Researcher: The target is the cobalamin biosynthesis protein CbiX from Gammaproteobacteria, or possibly one domain of it: MKSLLLIAHGSRRELSNQEVRQLTDQLRIQAGTEFKQVSCAFLELAEPSIEAEIDHCVQQGCSELFILPYFLSAGRHVSEDIPQAIARKQADYPDLRVVVLPYLGASPQLVQVLLHQLNDS

The starting design is a 68-residue minibinder: SLRAEKRRVERRMEREKAAFRRYVARVRARGGRSDRAEELVDRAAGDYTRRQFALQRRLHELDRLLAQ

Modelled complex:
């Protein structure tokens, strides 16, 4: 059973976290039926944490977890912190297959998304 | 061939997963969840995860090439 997990930084400003949750709801609506679970987690400052949400996914029967890092640039979080959190859970769930997708900022589509801002509404 | 390389990568991923599972089980059977045991597990998990992600990227590329 496949799960999709959006990972964001997290913020003390809860409105920022609510924007991530709303994006996750839109992903859930538009994701194909192959993903039984679509959720988000936060590196810090907001719930659920990455590790807690991975535990939740496994408790719901996840055997294959797809991770979308919601970051515009590759910093320490994308290159170190997220992989470290995943490694800790891999030790707890050695049979869990984890696929880390390219972070948002690395998408070849990003330039087109930015340029679409020039189009009228 | 691309199919042969794909099977080789898949087999390597499964072999490394089995070895990692056995290592974690062995360390935890000997040392439980002690600080030292968990340090060993954390280091092994980091190494395992990095290798698995590199192999996943190669499988993705091979699948793309095979779909052409």
């Amino acid at each position: 059973m496949k799960s999709l997990l959006l990972i964001a930084h997290g913020s003390r400003r809860e409105l920022s976290n609510q924007e991530v949750r709303q994006l996750t709801d839109q992903l859930r609506i538009q994701a194909g039926t192959e993903f039984k679970q679509v959720s988000c987690a936060f590196l810090e400052l907001a719930e659920p944490s990455i590790e807690a949400e991975i535990d939740h996914c496994v408790q719901q029967g996840c055997s294959e977890l797809f991770i979308l890092p919601y970051f515009l640039s590759a910093g320490r979080h994308v290159s170190e912190d997220i992989p470290q959190a995943i490694a800790r859970k891999q030790a707890d769930y050695p049979d869990l297959r984890v696929v880390v997708l390219p972070y948002l900022g690395a998408s070849p589509q990003l330039v087109q998304v930015l340029l679409h801002q020039l189009n009228d509404s | 061939s691309l199919r042969a390389e794909k099977r080789r990568v898949e087999r390597r991923m499964e072999r490394e997963k089995a070895a990692f599972r056995r290592y974690v089980a062995r360390v935890r059977a000997r040392g439980g969840r002690s600080d030292r045991a968990e340090e060993l597990v954390d280091r092994a998990a980091g190494d395992y995860t990095r290798r698995q992600f590199a192999l996943q990227r190669r499988l993705h590329e091979l699948d793309r090439l095979l779909a052409q």

How does it sit on the target?

Modeller: The binder has two helices joined by a loop, and the prediction gives it no reliable position on the target. All structures and effects here are model predictions, untested by experiment. Each variant mutates the binder and is compared with the parent, the best design so far.

Researcher: What about Lys17→Pro and Phe20→Tyr in the first helix, with Phe53→Leu in the second?

Modeller: That variant is expected to be a weaker binder. Proline tends to disrupt helices, but neither design docks convincingly, so the cause is uncertain.

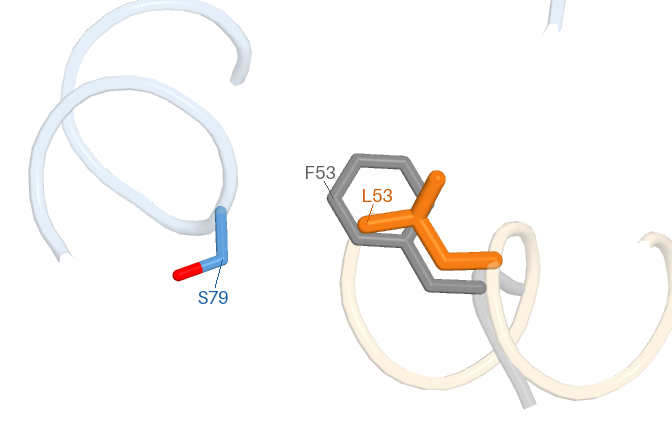
Phe53→Leu near target Ser79, with the old side chain gray, the new one orange and the target blue. Here and below, any dashes link polar atoms that lie close in one sampled model; the description keeps to bonds found in a majority of the models.

Researcher: And Arg28→Glu in the first helix, with Asp42→Tyr and Gln56→Phe in the second?

Modeller: They are predicted to weaken binding. Despite a charge reversal and two new aromatic rings, no dependable interface emerges.

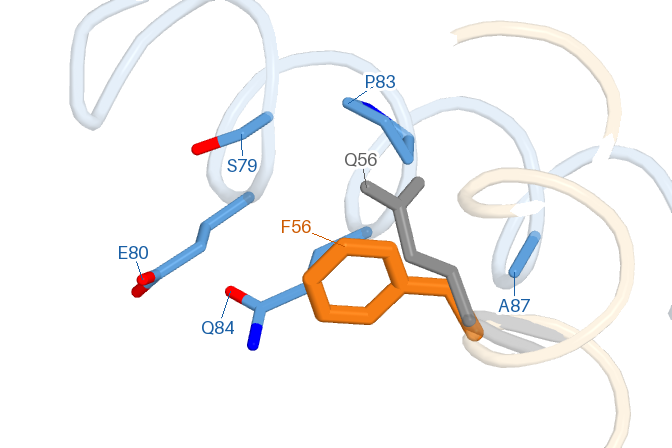
Gln56→Phe with target Ser79, Pro83 and Ala87.

Researcher: Gln56→Val alone?

Modeller: It is expected to reduce affinity. Valine favors helices less than glutamine does, which may matter, though there are no trustworthy contacts to compare.

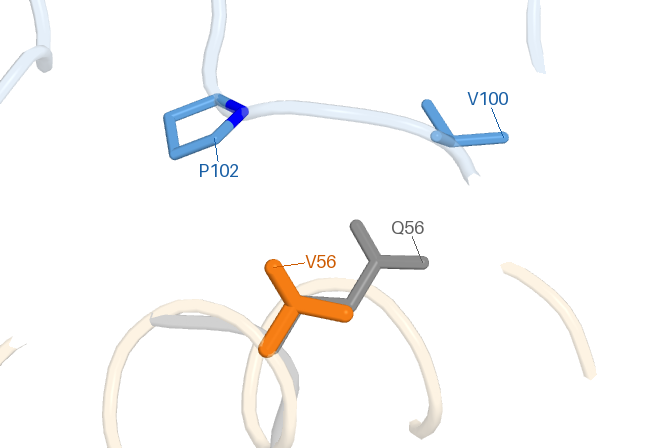
Gln56→Val beside target Val100 and Pro102.

Researcher: How do Gln52→Lys and Arg57→Ala fare?

Modeller: The pair is predicted to diminish binding. It moves a positive charge along the second helix, and the binder's placement stays unresolved.

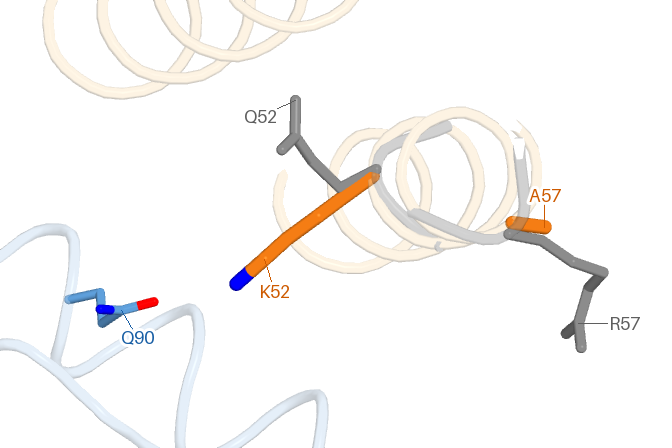
Gln52→Lys and Arg57→Ala, shown with target Gln90.

Researcher: Asp42→Gln with Ala45→Met?

Modeller: A weaker binder is expected. Removing a charge and adding a long nonpolar side chain to the second helix still yields no clear docking site.

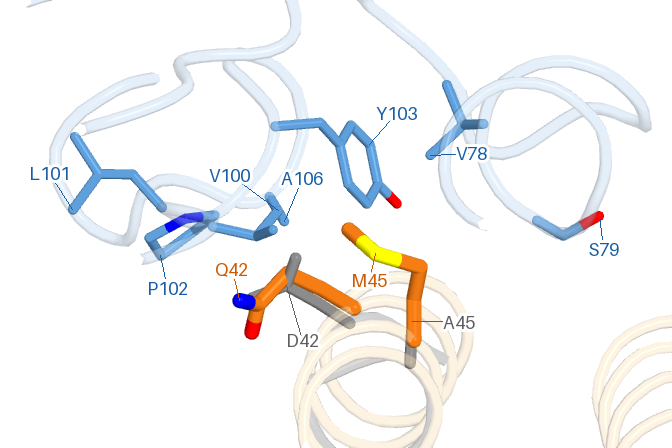
Asp42→Gln and Ala45→Met with target Val78, Ser79 and Val100 to Tyr103.

Researcher: What of Lys17→Ile, Arg28→Asn and Asp42→Glu?

Modeller: Together they are expected to reduce affinity. The first helix loses two positive charges, but with the complex still ill-defined, contacts cannot explain the result.

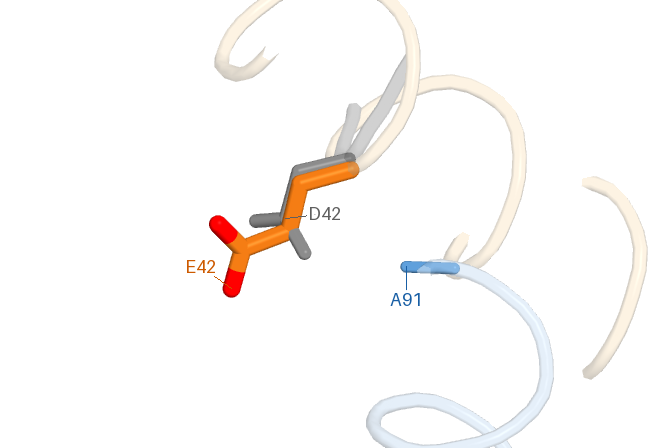
Asp42→Glu near target Ala91.

Researcher: Arg21→Phe in the first helix, plus Asp42→Ser?

Modeller: These are predicted to weaken binding. Two charged residues give way to uncharged ones without settling the binder, so the starting design remains the parent.

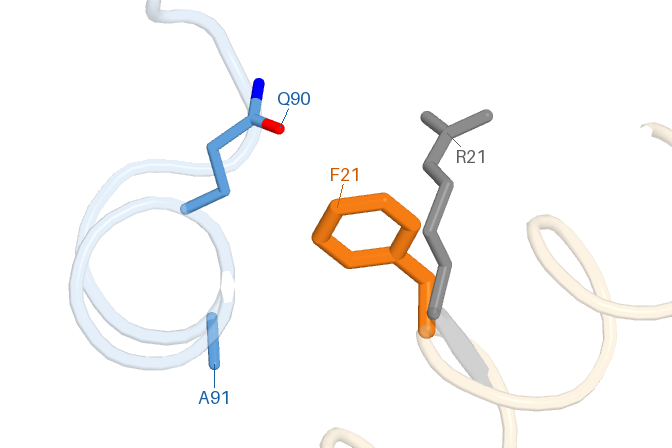
Arg21→Phe beside target Gln90 and Ala91.

Researcher: What happens with Thr49→Gly and Phe53→Ile?

Modeller: They are predicted to boost binding greatly, and this variant becomes the parent. The binder now has a defined position. Its Ile53 rests against target Pro83 and Val100, while Gly49, one helical turn away, grazes target Pro83 and Ala87. Branched, nonpolar isoleucine plausibly suits that hydrophobic patch, and glycine may allow a close approach, but their contributions can't be separated.

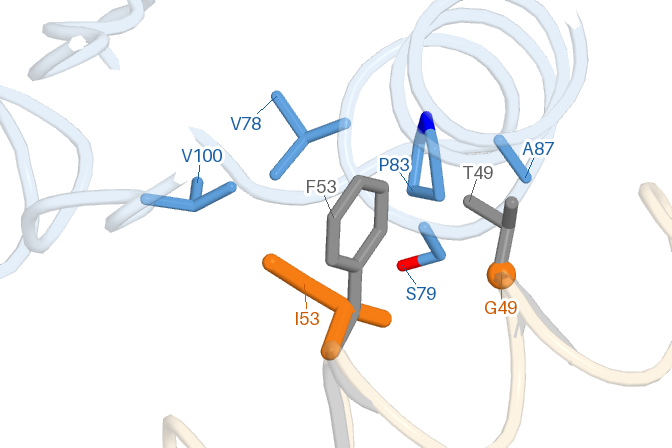
Thr49→Gly and Phe53→Ile with target Pro83, Ala87 and Val100.

Researcher: From there, Arg33→Lys in the loop and Gly49→Ala?

Modeller: The result is expected to be a much weaker binder. In the parent, Arg33 forms a salt bridge with target Asp92 and Gly49 lies by the target's helix; the variant no longer docks reliably. Lysine keeps the charge but has less reach, and alanine adds a methyl group, so either could be responsible.

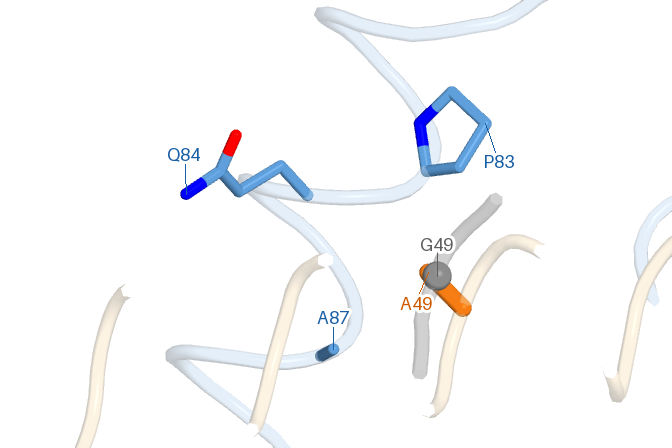
Gly49→Ala beside target Pro83, Gln84 and Ala87.

Researcher: Tyr48→Ile and Arg57→Val, both in the second helix?

Modeller: They are expected to reduce affinity sharply. Tyr48 lies against target Ala87, which isoleucine only brushes. Arg57 hydrogen-bonds to target Ser79, whereas valine's short, nonpolar side chain makes no lasting contact. Both losses may contribute.

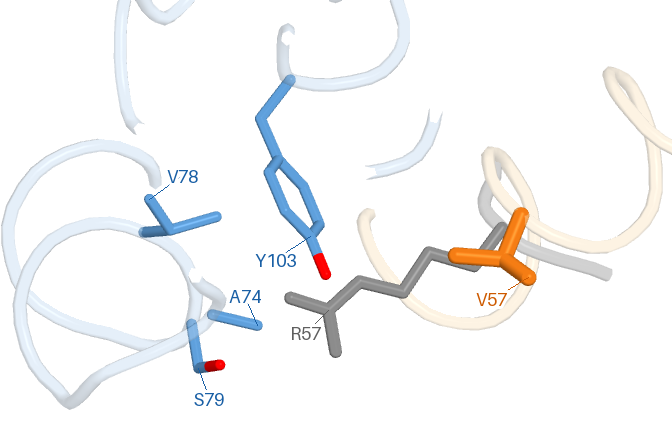
Arg57→Val with target Val78, Ser79 and Tyr103.

Researcher: And Tyr48→Leu by itself?

Modeller: It is predicted to weaken binding greatly. Leucine only skims target Ala87, where tyrosine fits snugly. Being nonpolar is apparently not enough; the ring's breadth and reach probably matter.

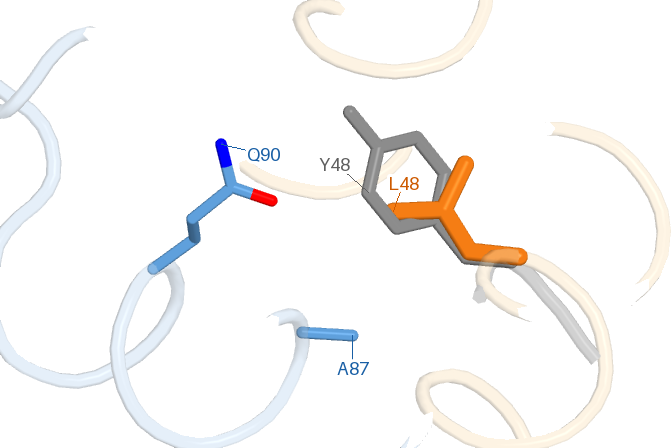
Tyr48→Leu next to target Ala87 and Gln90.

Researcher: Arg28→Ile with Gly49→Ala?

Modeller: Binding is predicted to diminish steeply. Arg28 hydrogen-bonds to the backbone of target Ala91 and pairs with target Asp92. Isoleucine can do neither, and the binder's position becomes uncertain. Both variants with Ala49 lose their docking, but each also removes an arginine contacting Asp92, so the cause is ambiguous.

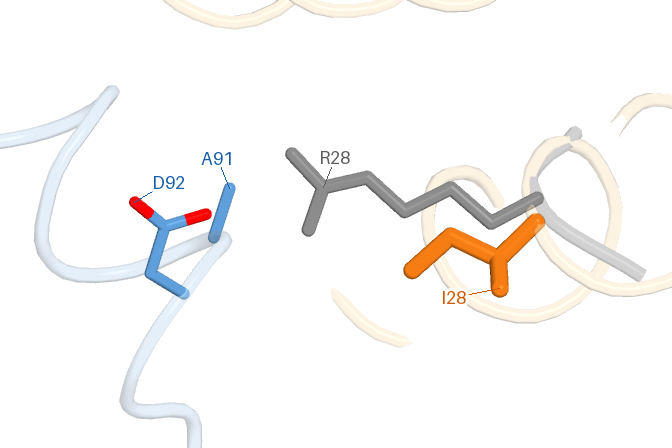
Arg28→Ile beside target Ala91 and Asp92.

Researcher: What does Ile53→Trp do?

Modeller: It is expected to enhance affinity, and is carried forward. Tryptophan keeps the contact with target Pro83 and trades target Val100 for Val78 and Ser79. Its broad ring probably covers more surface than isoleucine can.

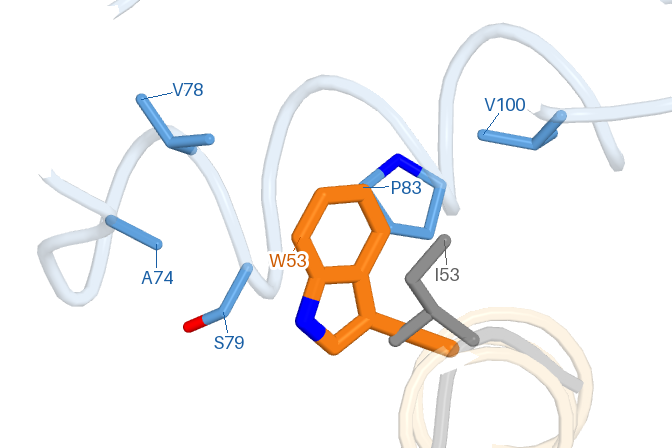
Ile53→Trp among target Val78, Ser79, Pro83 and Val100.

Researcher: Tyr48→Lys on that parent?

Modeller: This is expected to be a weaker binder. Lysine gains a hydrogen bond to target Gln90 but gives up tyrosine's contact with target Ala87. A hydrogen bond from a flexible side chain seems insufficient to replace the ring's packing.

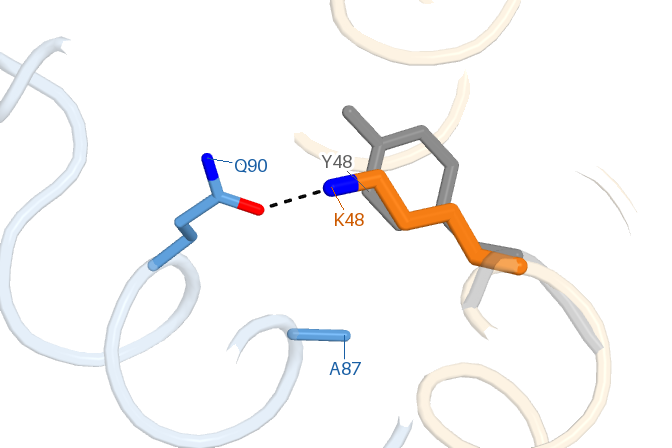
Tyr48→Lys with target Ala87 and Gln90.

Researcher: Ala45→Arg and Arg64→Asn?

Modeller: They are predicted to weaken binding severely. In the parent, Ala45 nestles against target Ala87 and Arg88, and Arg64 leans on target Pro108; the variant has no dependable placement. A bulky positive side chain at 45 could crowd the helix and repel target Arg88, though shortening Arg64 may also cost something.

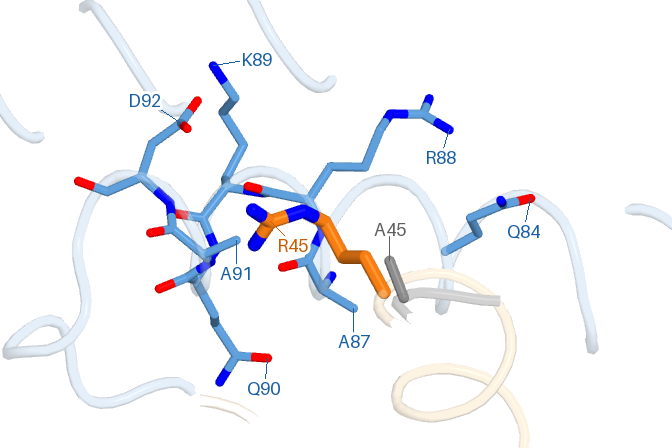
Ala45→Arg with the target stretch from Ala87 to Asp92.

Researcher: How about Lys17→Phe, Gly49→Val and Trp53→Ile?

Modeller: The combination is predicted to strengthen binding, and becomes the parent. Lys17 only grazes target Leu96 and Arg97, whereas Phe17 lies against both and Asp95. Val49 meets target Ile86, Ala87 and Gln90, replacing glycine's faint contacts. Ile53 gives up target Val78 and Ser79 and returns to Val100, keeping Pro83.

The binder also shifts. Its Glu14 gains a salt bridge with target Arg97, its Phe20 moves from target Ala87 and Ala91 to Gln90 and Pro94, and its Arg21 leaves target Pro94. Fuller nonpolar packing on both helices is a plausible explanation, though no single mutation can take the credit. Position 49 evidently has room for a side chain in this arrangement.

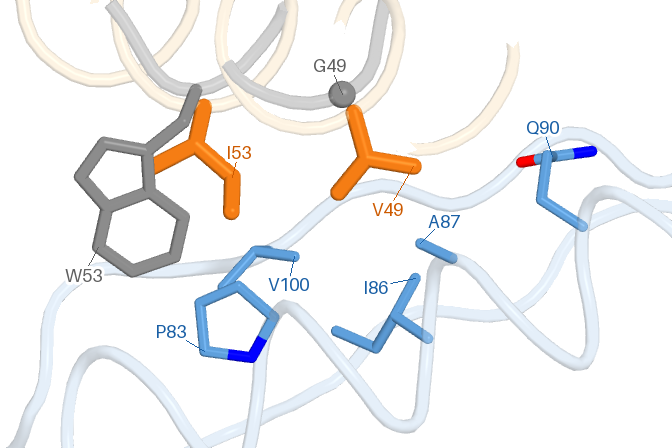
Gly49→Val and Trp53→Ile with target Pro83, Ile86, Ala87, Gln90 and Val100.

Researcher: Ile53→Leu with Arg64→Ile?

Modeller: Predicted binding is essentially unchanged, so the parent stays. Leucine, similar in size and chemistry to isoleucine, covers the same target Pro83 and Val100. Neither residue at 64 keeps in contact with the target in this arrangement.

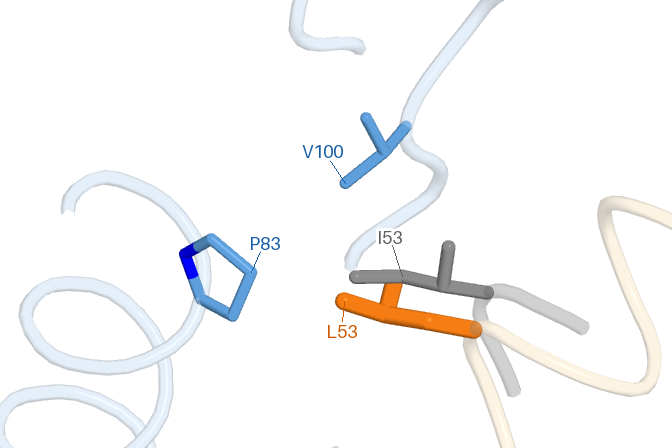
Ile53→Leu against target Pro83 and Val100.

Researcher: And Phe20→Tyr, Val41→Tyr and His60→Val?

Modeller: They are expected to reduce affinity substantially. Tyr20 still meets target Gln90 and Pro94, and Val60 still meets target Pro102. Tyr41 retains valine's contact with target Ala91 and adds a hydrogen bond to its backbone, while the binder's Arg28 gains target Pro94. These contacts don't account for the drop.

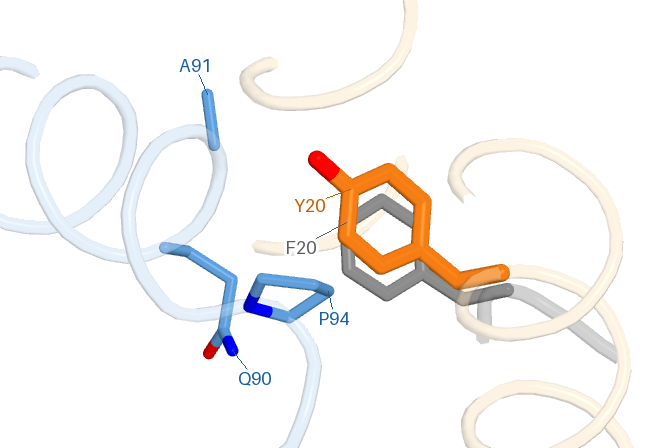
Phe20→Tyr beside target Gln90, Ala91 and Pro94.

Researcher: Which design is best overall?

Modeller: The one carrying Lys17→Phe, Thr49→Val and Phe53→Ile relative to the start. It has a confidently modelled interface and is expected to be a far stronger binder: SLRAEKRRVERRMEREFAAFRRYVARVRARGGRSDRAEELVDRAAGDYVRRQIALQRRLHELDRLLAQ

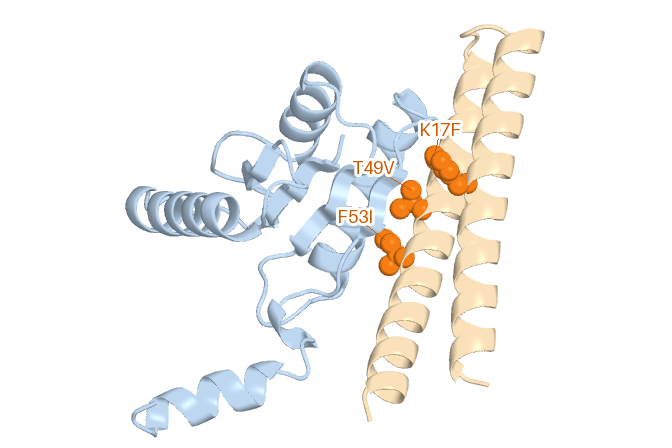
The final complex, with the target pale blue, the binder pale orange and side chains that differ from the start as orange spheres.

Researcher: So what does this target want from a binder?

Modeller: The predictions favor nonpolar packing across the target's helix from Pro83 to Ala91 and the following loop and strand. On the binder's second helix, that means isoleucine or leucine at 53 over target Pro83 and Val100, with tryptophan preferred to isoleucine in the Gly49 background. Val49 meets target Ile86, Ala87 and Gln90, and Tyr48 lies on target Gln90. Compact Val41 and Ala45 cover target Ala91, while Gln56 and His60 reach target Val99 and Pro102.

On the first helix, the predictions favor aromatic Phe17 and Phe20, with Val24, over the target's Pro94 to Arg97. Polar partners accompany them: the binder's Glu14 pairs with target Arg97, its Arg21 with target Asp95, and its Arg28 with the backbone of target Ala91.

The clearest thing to avoid is replacing Tyr48 with leucine or lysine. Bulky residues at 41 or 45, alanine at 49, and loss of Arg28, Arg33 or Arg57 also accompany weaker predicted binding, though always alongside other mutations. An added hydrogen bond does not by itself signal a better design.